# Mutating an antibody Fv against a PKD domain-containing protein

The target was a PKD domain-containing protein from an uncultured Methanospirillum species.

Target sequence: MIITGIIPSPTPTPVPGEITAAFSADRRSGSAPIQVSFVDQSTGNPTSWVWNLGDGNTSTTRNVTHLYTTQGTYSVGLIVQNSASSGSIEKNGYITVT

Starting Fv, numbered sequentially along each chain: VH: EVKLVESGGGLVAPGGSLKLSCAASGFTFNNQGMSWVRQTPEKRLEWVAYIKGDGSEKYYPDTVKGRFTISRDNAKNTLYLQMSSLKSEDTAIYYCIREILFGYYWGQGTTLTVSS VL: DVLMTQTPLSLPVSLGDQASISCRSSQTFPENRAYTKLEWYLQKPGQSPKLLIYRVSFRASGVPDRFSGSGSGTDFTLKISRVEAEDLGVYYCFQDQEFPWTFGGGTKLEIK

Predicted structure:
Amino acid sequence: MIITGIIPSPTPTPVPGEITAAFSADRRSGSAPIQVSFVDQSTGNPTSWVWNLGDGNTSTTRNVTHLYTTQGTYSVGLIVQNSASSGSIEKNGYITVT
Amino acid sequence: EVKLVESGGGLVAPGGSLKLSCAASGFTFNNQGMSWVRQTPEKRLEWVAYIKGDGSEKYYPDTVKGRFTISRDNAKNTLYLQMSSLKSEDTAIYYCIREILFGYYWGQGTTLTVSS
Amino acid sequence: DVLMTQTPLSLPVSLGDQASISCRSSQTFPENRAYTKLEWYLQKPGQSPKLLIYRVSFRASGVPDRFSGSGSGTDFTLKISRVEAEDLGVYYCFQDQEFPWTFGGGTKLEIK
Repeated sequence: MIITGIIPSPTPTPVPGEITAAFSADRRSGSAPIQVSFVDQSTGNPTSWVWNLGDGNTSTTRNVTHLYTTQGTYSVGLIVQNSASSGSIEKNGYITVT
Repeated sequence: EVKLVESGGGLVAPGGSLKLSCAASGFTFNNQGMSWVRQTPEKRLEWVAYIKGDGSEKYYPDTVKGRFTISRDNAKNTLYLQMSSLKSEDTAIYYCIREILFGYYWGQGTTLTVSS
Repeated sequence: DVLMTQTPLSLPVSLGDQASISCRSSQTFPENRAYTKLEWYLQKPGQSPKLLIYRVSFRASGVPDRFSGSGSGTDFTLKISRVEAEDLGVYYCFQDQEFPWTFGGGTKLEIK
């Protein structure tokens, strides 16, 4: 689901505006194995998502729950789009698995 | 600071063999895909090998398949390229390449010359 | 194999000029650029290549906004709105969409 701010359909589609990519995680560190839930916080009404989870795994779901099994630090990236624009964000060293 | 330091280049006769090394530091090596890319004297860039972070998958273009072998030692943070049956067209600067979230980070390169 | 054709091969400019470099692929890439693995690299004299643009149009960290990428399908363009001295070097487009991964032939940006 969402987007900060909640307007359910069938309201008129907002003019596709500038996308600003954003996300958060329920935790950023822990002992292996660690499960992390990533939540899309992008604005601009994205309709597609591409995650890079930093360990060779990717996802196209809006929100992602991922298991990190190997010690290390992981950067996490997100690309989002709508019909008119796109945005990306990279958080380097975002997850630490001990 | 991320560092990729290639070594092992030199002069080799045609038909010879050589092993390149790349020492990696400043990042978690075992979870990042690695590649070798070469730059010919004519400044053309050619991708020549890829290995997944855990070593489970390797890929080569047909021009080097069967002659080059990429490998990694994750305990030593080192990437390798074993080259055999070398030809004059293999003369190039060989770069160690780290896969990042979106794109690639390049080392400094090591030069291989294949000449009689 | 996906052939990447860059034009021009040499691009002489004056500082402050706009510059435009074309990269054309022999195969069609996805329309959704989030899935289009098309990148631009700059190799300055004596240095290794460095990432400028990924996924057609996203600037890598630290890359000034005078660099922009665009395109879809088979046609891709890198533009520099106002060329500065540190922009000189050889530009390469690169695809890692389809194996084997391939580079364009390069475009040398130089002062006339």

All structures and binding effects here were computed rather than measured, and should be read as predictions.

## Trial 1: VH leucine 101 to threonine

VH Leu101, in CDR-H3, rested against target Asn52, Ser75, Val76 and Glu90, and its backbone hydrogen-bonded to Asn52. With threonine, the Fv was predicted to bind far more weakly than the starting design. No reliable binding geometry emerged, perhaps because the shorter, more polar side chain could not fill leucine's place.

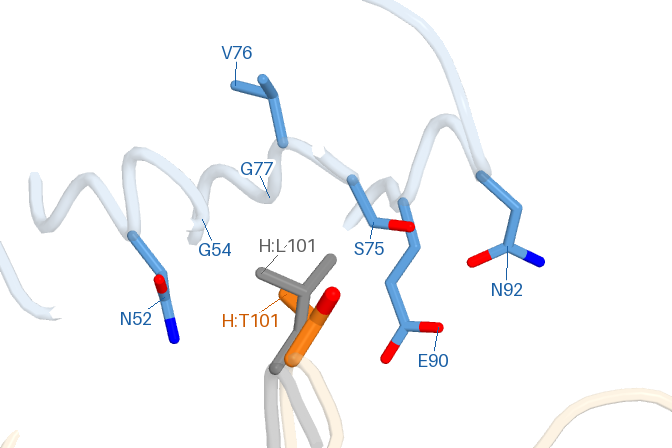
VH leucine 101 to threonine, with the old side chain in gray, the new in orange, and target residues including Asn52, Val76 and Glu90 in blue. Throughout, dashed lines are the polar contacts of just the one model drawn; a bond that most other predictions lack is treated as absent in the text.

## Trial 2: VH glutamine 32 to tyrosine

VH Gln32, in CDR-H1, had no consistent contact with the target. Tyrosine was predicted to destabilize the complex severely, and the starting design stood. The variant could not be placed with confidence. The ring may have crowded nearby loops, but the contacts offered no explanation.

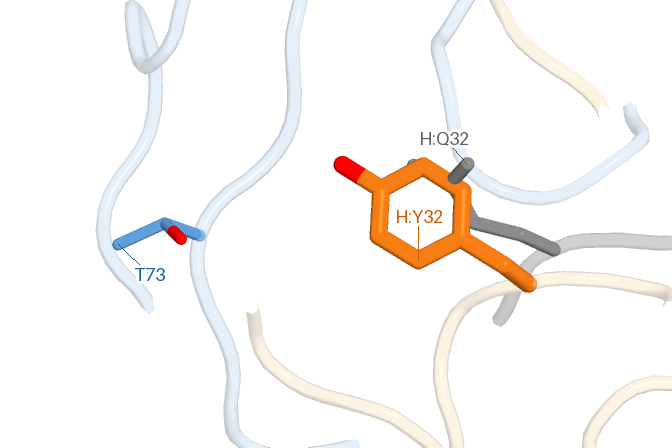
VH glutamine 32 to tyrosine, with target Thr73.

## Trial 3: VL phenylalanine 58 to tyrosine

In CDR-L2, VL Phe58 lay across target Ile79, Ser86, Gly87 and Ser88. The mutation was expected to reduce affinity sharply and was discarded. The binding mode became uncertain. Tyrosine adds only a hydroxyl, which may have lacked room or a hydrogen-bond partner against these strands.

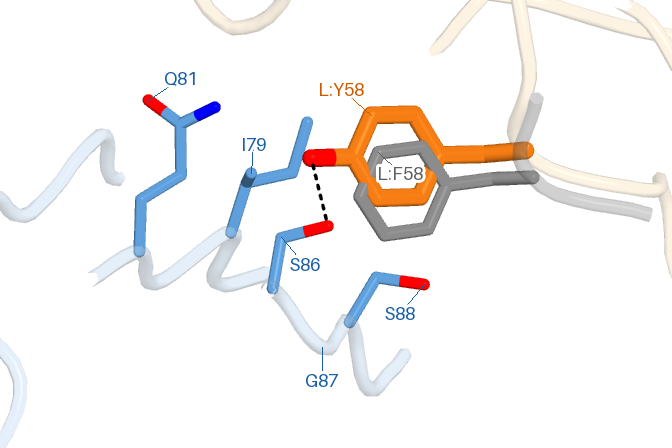
VL phenylalanine 58 to tyrosine, with target Ile79 and Ser86 through Ser88.

## Trial 4: VH leucine 101 to histidine

Histidine replaced the leucine that touched target Asn52, Ser75, Val76 and Glu90. Relative to the starting design, the modelled interface deteriorated greatly. No dependable contacts could be assigned, but a flat, polar ring was probably a poor substitute for a branched hydrocarbon.

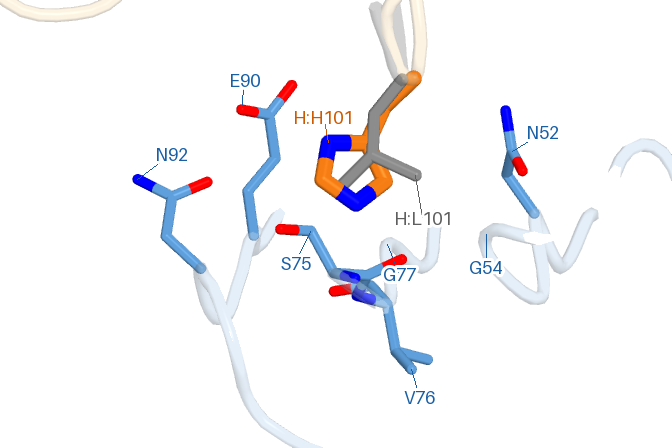
VH leucine 101 to histidine, with target Asn52, Ser75, Val76 and Glu90.

## Trial 5: VH phenylalanine 102 to histidine

VH Phe102, also in CDR-H3, covered target Asn52, Gly77, Ile79 and Glu90. Much weaker binding was predicted with histidine, which was not kept. The Fv had no convincing placement. Glycine in a strand can leave a shallow hollow, and the surface over target Gly77 may have needed the larger, less polar ring.

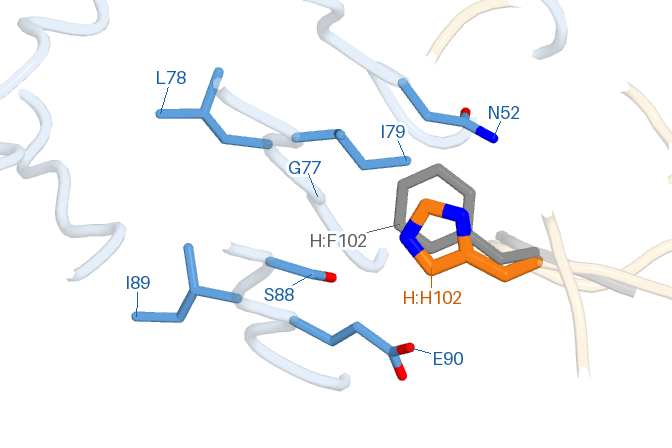
VH phenylalanine 102 to histidine, with target Asn52, Gly77, Ile79 and Glu90.

## Trial 6: VH leucine 101 to arginine

This mutation put a positive charge where leucine had met target Glu90, Asn52, Ser75 and Val76. It was predicted to destabilize the starting complex greatly. No trustworthy arrangement resulted, suggesting that any attraction to Glu90 could not repay the loss of compact, nonpolar packing.

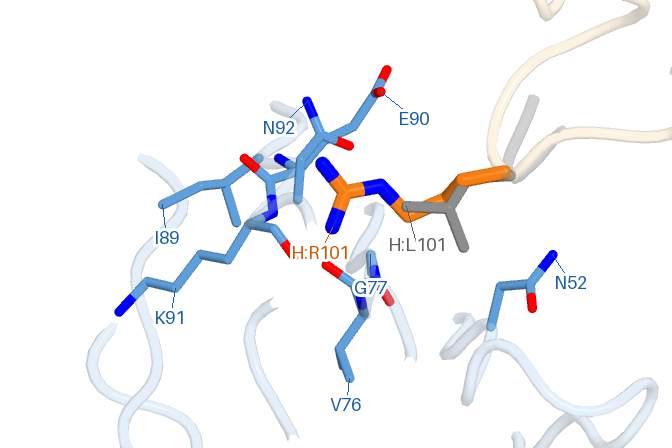
VH leucine 101 to arginine, with the variant superimposed on the earlier design's pose near target Asn52, Val76 and Glu90.

## Trial 7: VH phenylalanine 102 to asparagine

A small amide replaced the ring that spanned target Asn52, Gly77, Ile79 and Glu90. A large reduction in affinity was expected, so the starting design remained the best design so far. The geometry was again unresolved. As with histidine, lost hydrophobic surface was the likely cause.

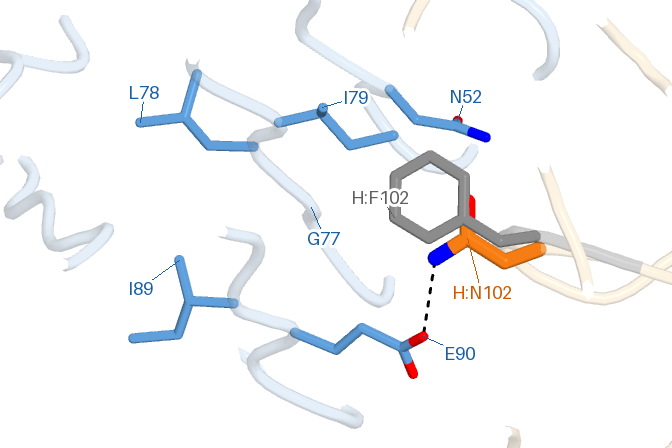
VH phenylalanine 102 to asparagine, with target Asn52, Gly77, Ile79 and Glu90.

## Trial 8: VL arginine 33 to serine

VL Arg33, in CDR-L1, formed a hydrogen bond with target Ser86. Serine left predicted affinity essentially unchanged and was not adopted. It bonded to target Gln81 instead, apparently trading one polar contact for another of similar worth.

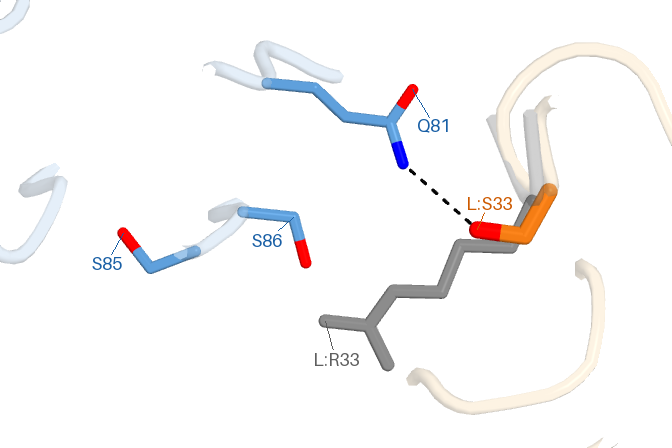
VL arginine 33 to serine, with target Gln81, Ser85 and Ser86.

## Trial 9: VL tyrosine 35 to glutamine

Further along CDR-L1, VL Tyr35 leaned on target Val50 and Thr60. With glutamine the modelled interface improved, and this variant became the best design so far. The new side chain only grazed those two residues, so added contact did not explain the gain. Removing a bulky ring may have let the loop settle more comfortably.

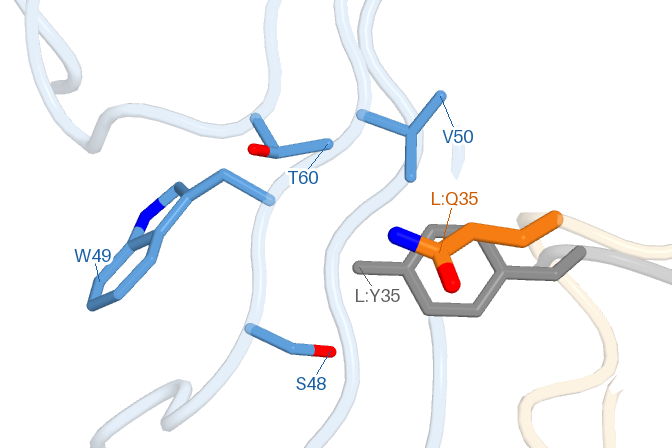
VL tyrosine 35 to glutamine, with target Val50 and Thr60.

## Trial 10: VH asparagine 31 to valine

VH Asn31, in CDR-H1, hydrogen-bonded to the backbone of target Thr73 and touched Tyr74. The valine variant was predicted to bind about as tightly as the best design so far, which was retained. Valine kept the Tyr74 contact without the hydrogen bond, suggesting that the bond contributed little or that nonpolar contact compensated.

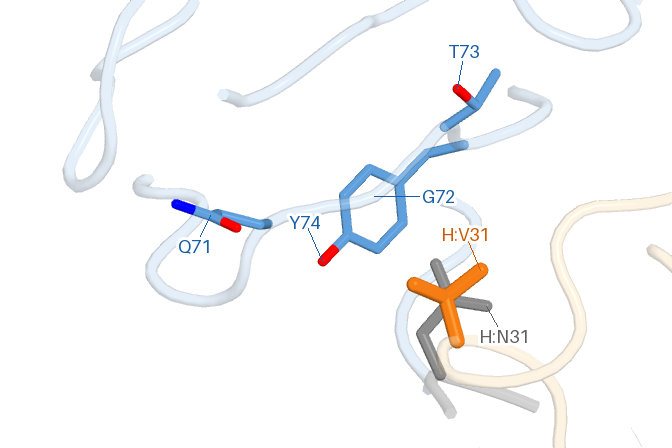
VH asparagine 31 to valine, with target Thr73 and Tyr74.

## Trial 11: VH asparagine 31 to tryptophan

The same asparagine, in contact with target Thr73 and Tyr74, next became tryptophan. This mutation was expected to reduce affinity and was set aside. The indole spread over target Gly72, Thr73 and Tyr74 without the backbone hydrogen bond. Since valine had lost that bond harmlessly, bulk was the likelier problem.

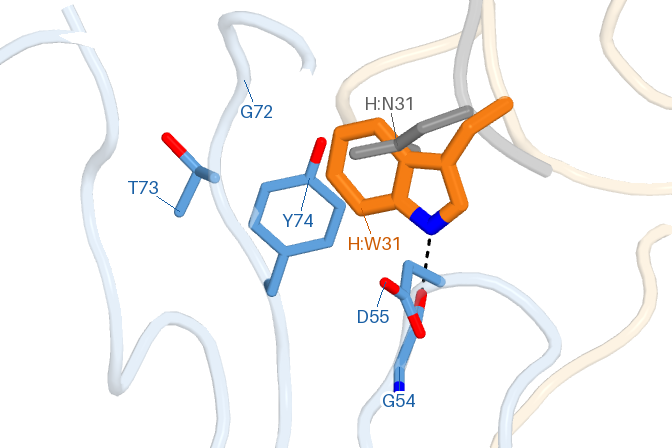
VH asparagine 31 to tryptophan, with target Gly72, Thr73 and Tyr74.

## Trial 12: VH leucine 101 to arginine

Arginine again replaced the leucine beside target Asn52, Ser75, Val76 and Glu90, now in the design carrying VL Gln35. The Fv was once more predicted to bind far more weakly, and leucine stayed. No credible docking emerged, so the CDR-L1 mutation had apparently not eased the demands on this position.

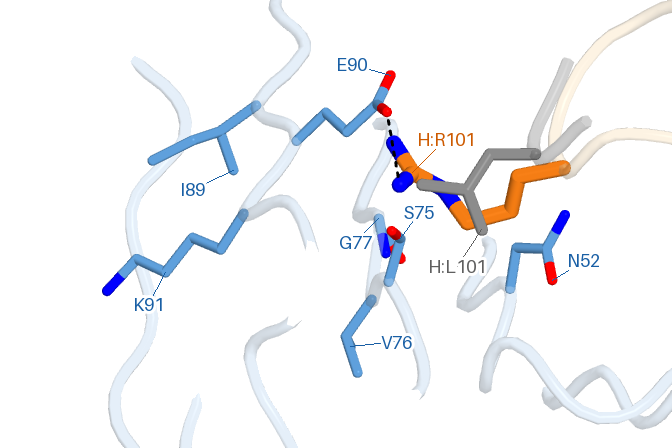
VH leucine 101 to arginine, with target Asn52, Ser75, Val76 and Glu90.

## Trial 13: VH phenylalanine 29 to aspartate

VH Phe29, in CDR-H1, made no lasting contact with the target. Aspartate was predicted to stabilize the complex and was carried forward. It sat against target Tyr74 and Ser75 and hydrogen-bonded to the serine.

Its neighbors changed too. VH Asn30 gained hydrogen bonds to the backbone of target Thr73, including one from its own backbone, while VH Asn31 switched its hydrogen bond from that backbone to target Tyr74. The benefit probably came from a rearranged loop as well as from the carboxylate itself.

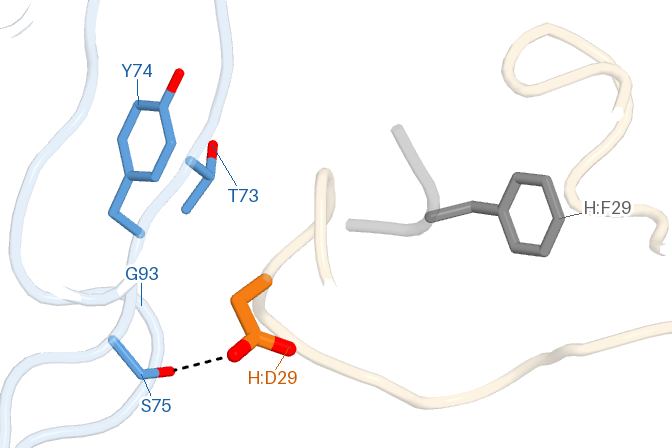
VH phenylalanine 29 to aspartate, with the old binder superimposed on the new pose near target Thr73, Tyr74 and Ser75.

## Trial 14: VH asparagine 30 to tyrosine

VH Asn30 now touched target Gly72 and bonded to the Thr73 backbone. The modelled interface deteriorated with tyrosine, so asparagine was kept. The ring found no stable partner on the target. VH Asp29 shifted its packing from target Tyr74 and Ser75 to Thr73, and VH Asn31 lost its bond to Tyr74. The small amide had probably held the loop in register with the strand.

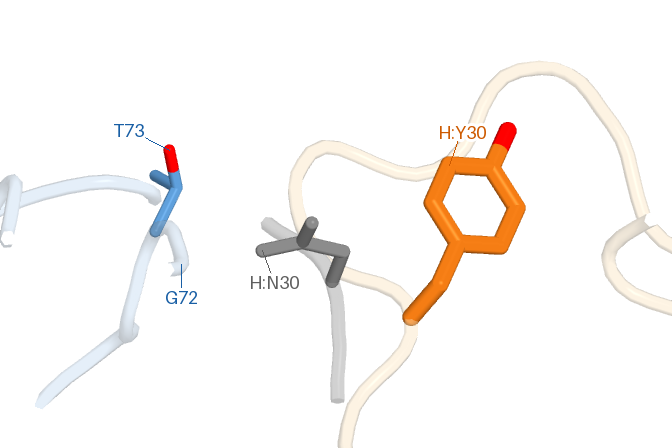
VH asparagine 30 to tyrosine, with target Gly72 and Thr73.

## Trial 15: VL arginine 55 to leucine

VL Arg55, in CDR-L2, lay against target Ile79. Weaker binding was predicted for leucine, and the mutation was dropped. Leucine scarcely reached Ile79, and VL Ala34 also lost contact with that residue. Arginine's length seemed to matter more here than leucine's hydrophobicity.

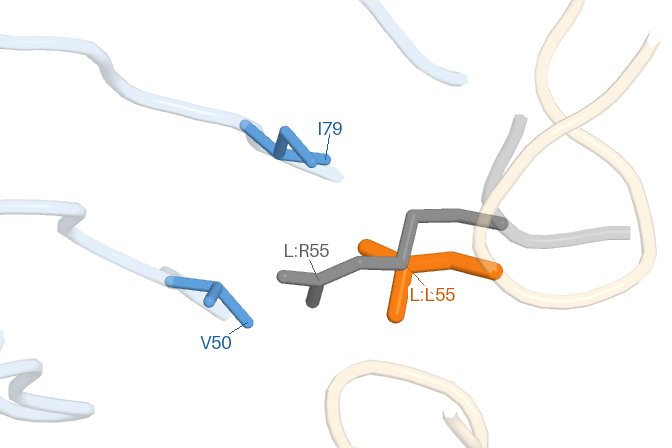
VL arginine 55 to leucine, with target Val50 and Ile79.

## Trial 16: VL alanine 34 to isoleucine

VL Ala34, in CDR-L1, touched target Val50 and Ile79. Isoleucine was expected to enhance affinity and was adopted. It kept those contacts and extended to target Ser48, Trp49, Val80 and Gln81. VL Asn32 also gained a hydrogen bond to target Gln81, and framework residue VL Tyr54 came against Ile79. The larger hydrocarbon probably filled space over two strands that alanine had left open.

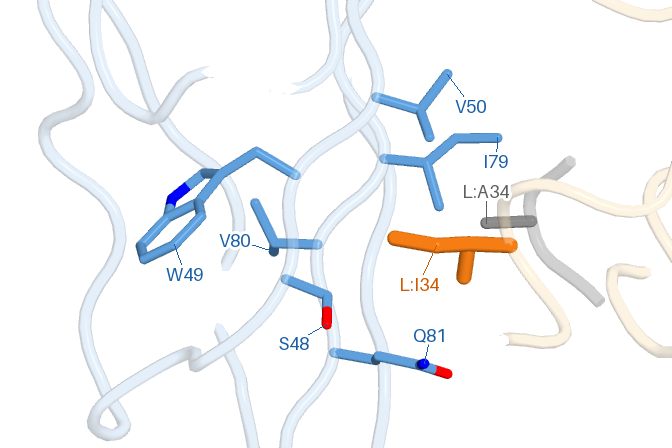
VL alanine 34 to isoleucine, with target Ser48 through Val50 and Ile79 through Gln81.

## The final design

The best design overall combined VL tyrosine 35 to glutamine, VH phenylalanine 29 to aspartate and VL alanine 34 to isoleucine. It was predicted to bind far more tightly than the starting Fv, and its interface was modelled with confidence.

Final sequence: VH: EVKLVESGGGLVAPGGSLKLSCAASGFTDNNQGMSWVRQTPEKRLEWVAYIKGDGSEKYYPDTVKGRFTISRDNAKNTLYLQMSSLKSEDTAIYYCIREILFGYYWGQGTTLTVSS VL: DVLMTQTPLSLPVSLGDQASISCRSSQTFPENRIQTKLEWYLQKPGQSPKLLIYRVSFRASGVPDRFSGSGSGTDFTLKISRVEAEDLGVYYCFQDQEFPWTFGGGTKLEIK

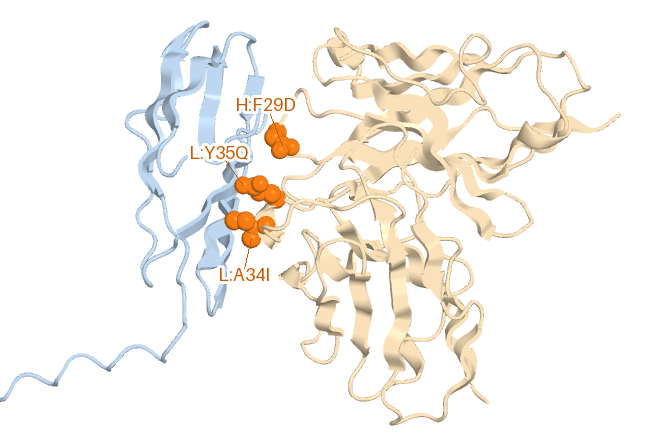
The whole final complex, with the target in pale blue, the binder in pale orange and the side chains that differ from the start as orange spheres.

## What the predictions favored

Against the target's strands, the predictions favored closely fitted nonpolar side chains: VH Leu101 near target Val76, VH Phe102 over Gly77 and Ile79, VL Phe58 along Ser86 through Ser88, and VL Ile34 across Val50 and Ile79. At VL 55, the long arginine suited target Ile79 better than leucine did.

Along target Gly72 through Ser75, they favored small hydrogen-bonding residues, namely VH Asp29 and Asn30. Glutamine was preferred to tyrosine at VL 35, while VH 31 tolerated valine and VL 33 tolerated serine.

The predictions argued against polar or charged replacements at VH 101 and 102, an added hydroxyl at VL 58, and large aromatic side chains at VH 30, 31 and 32.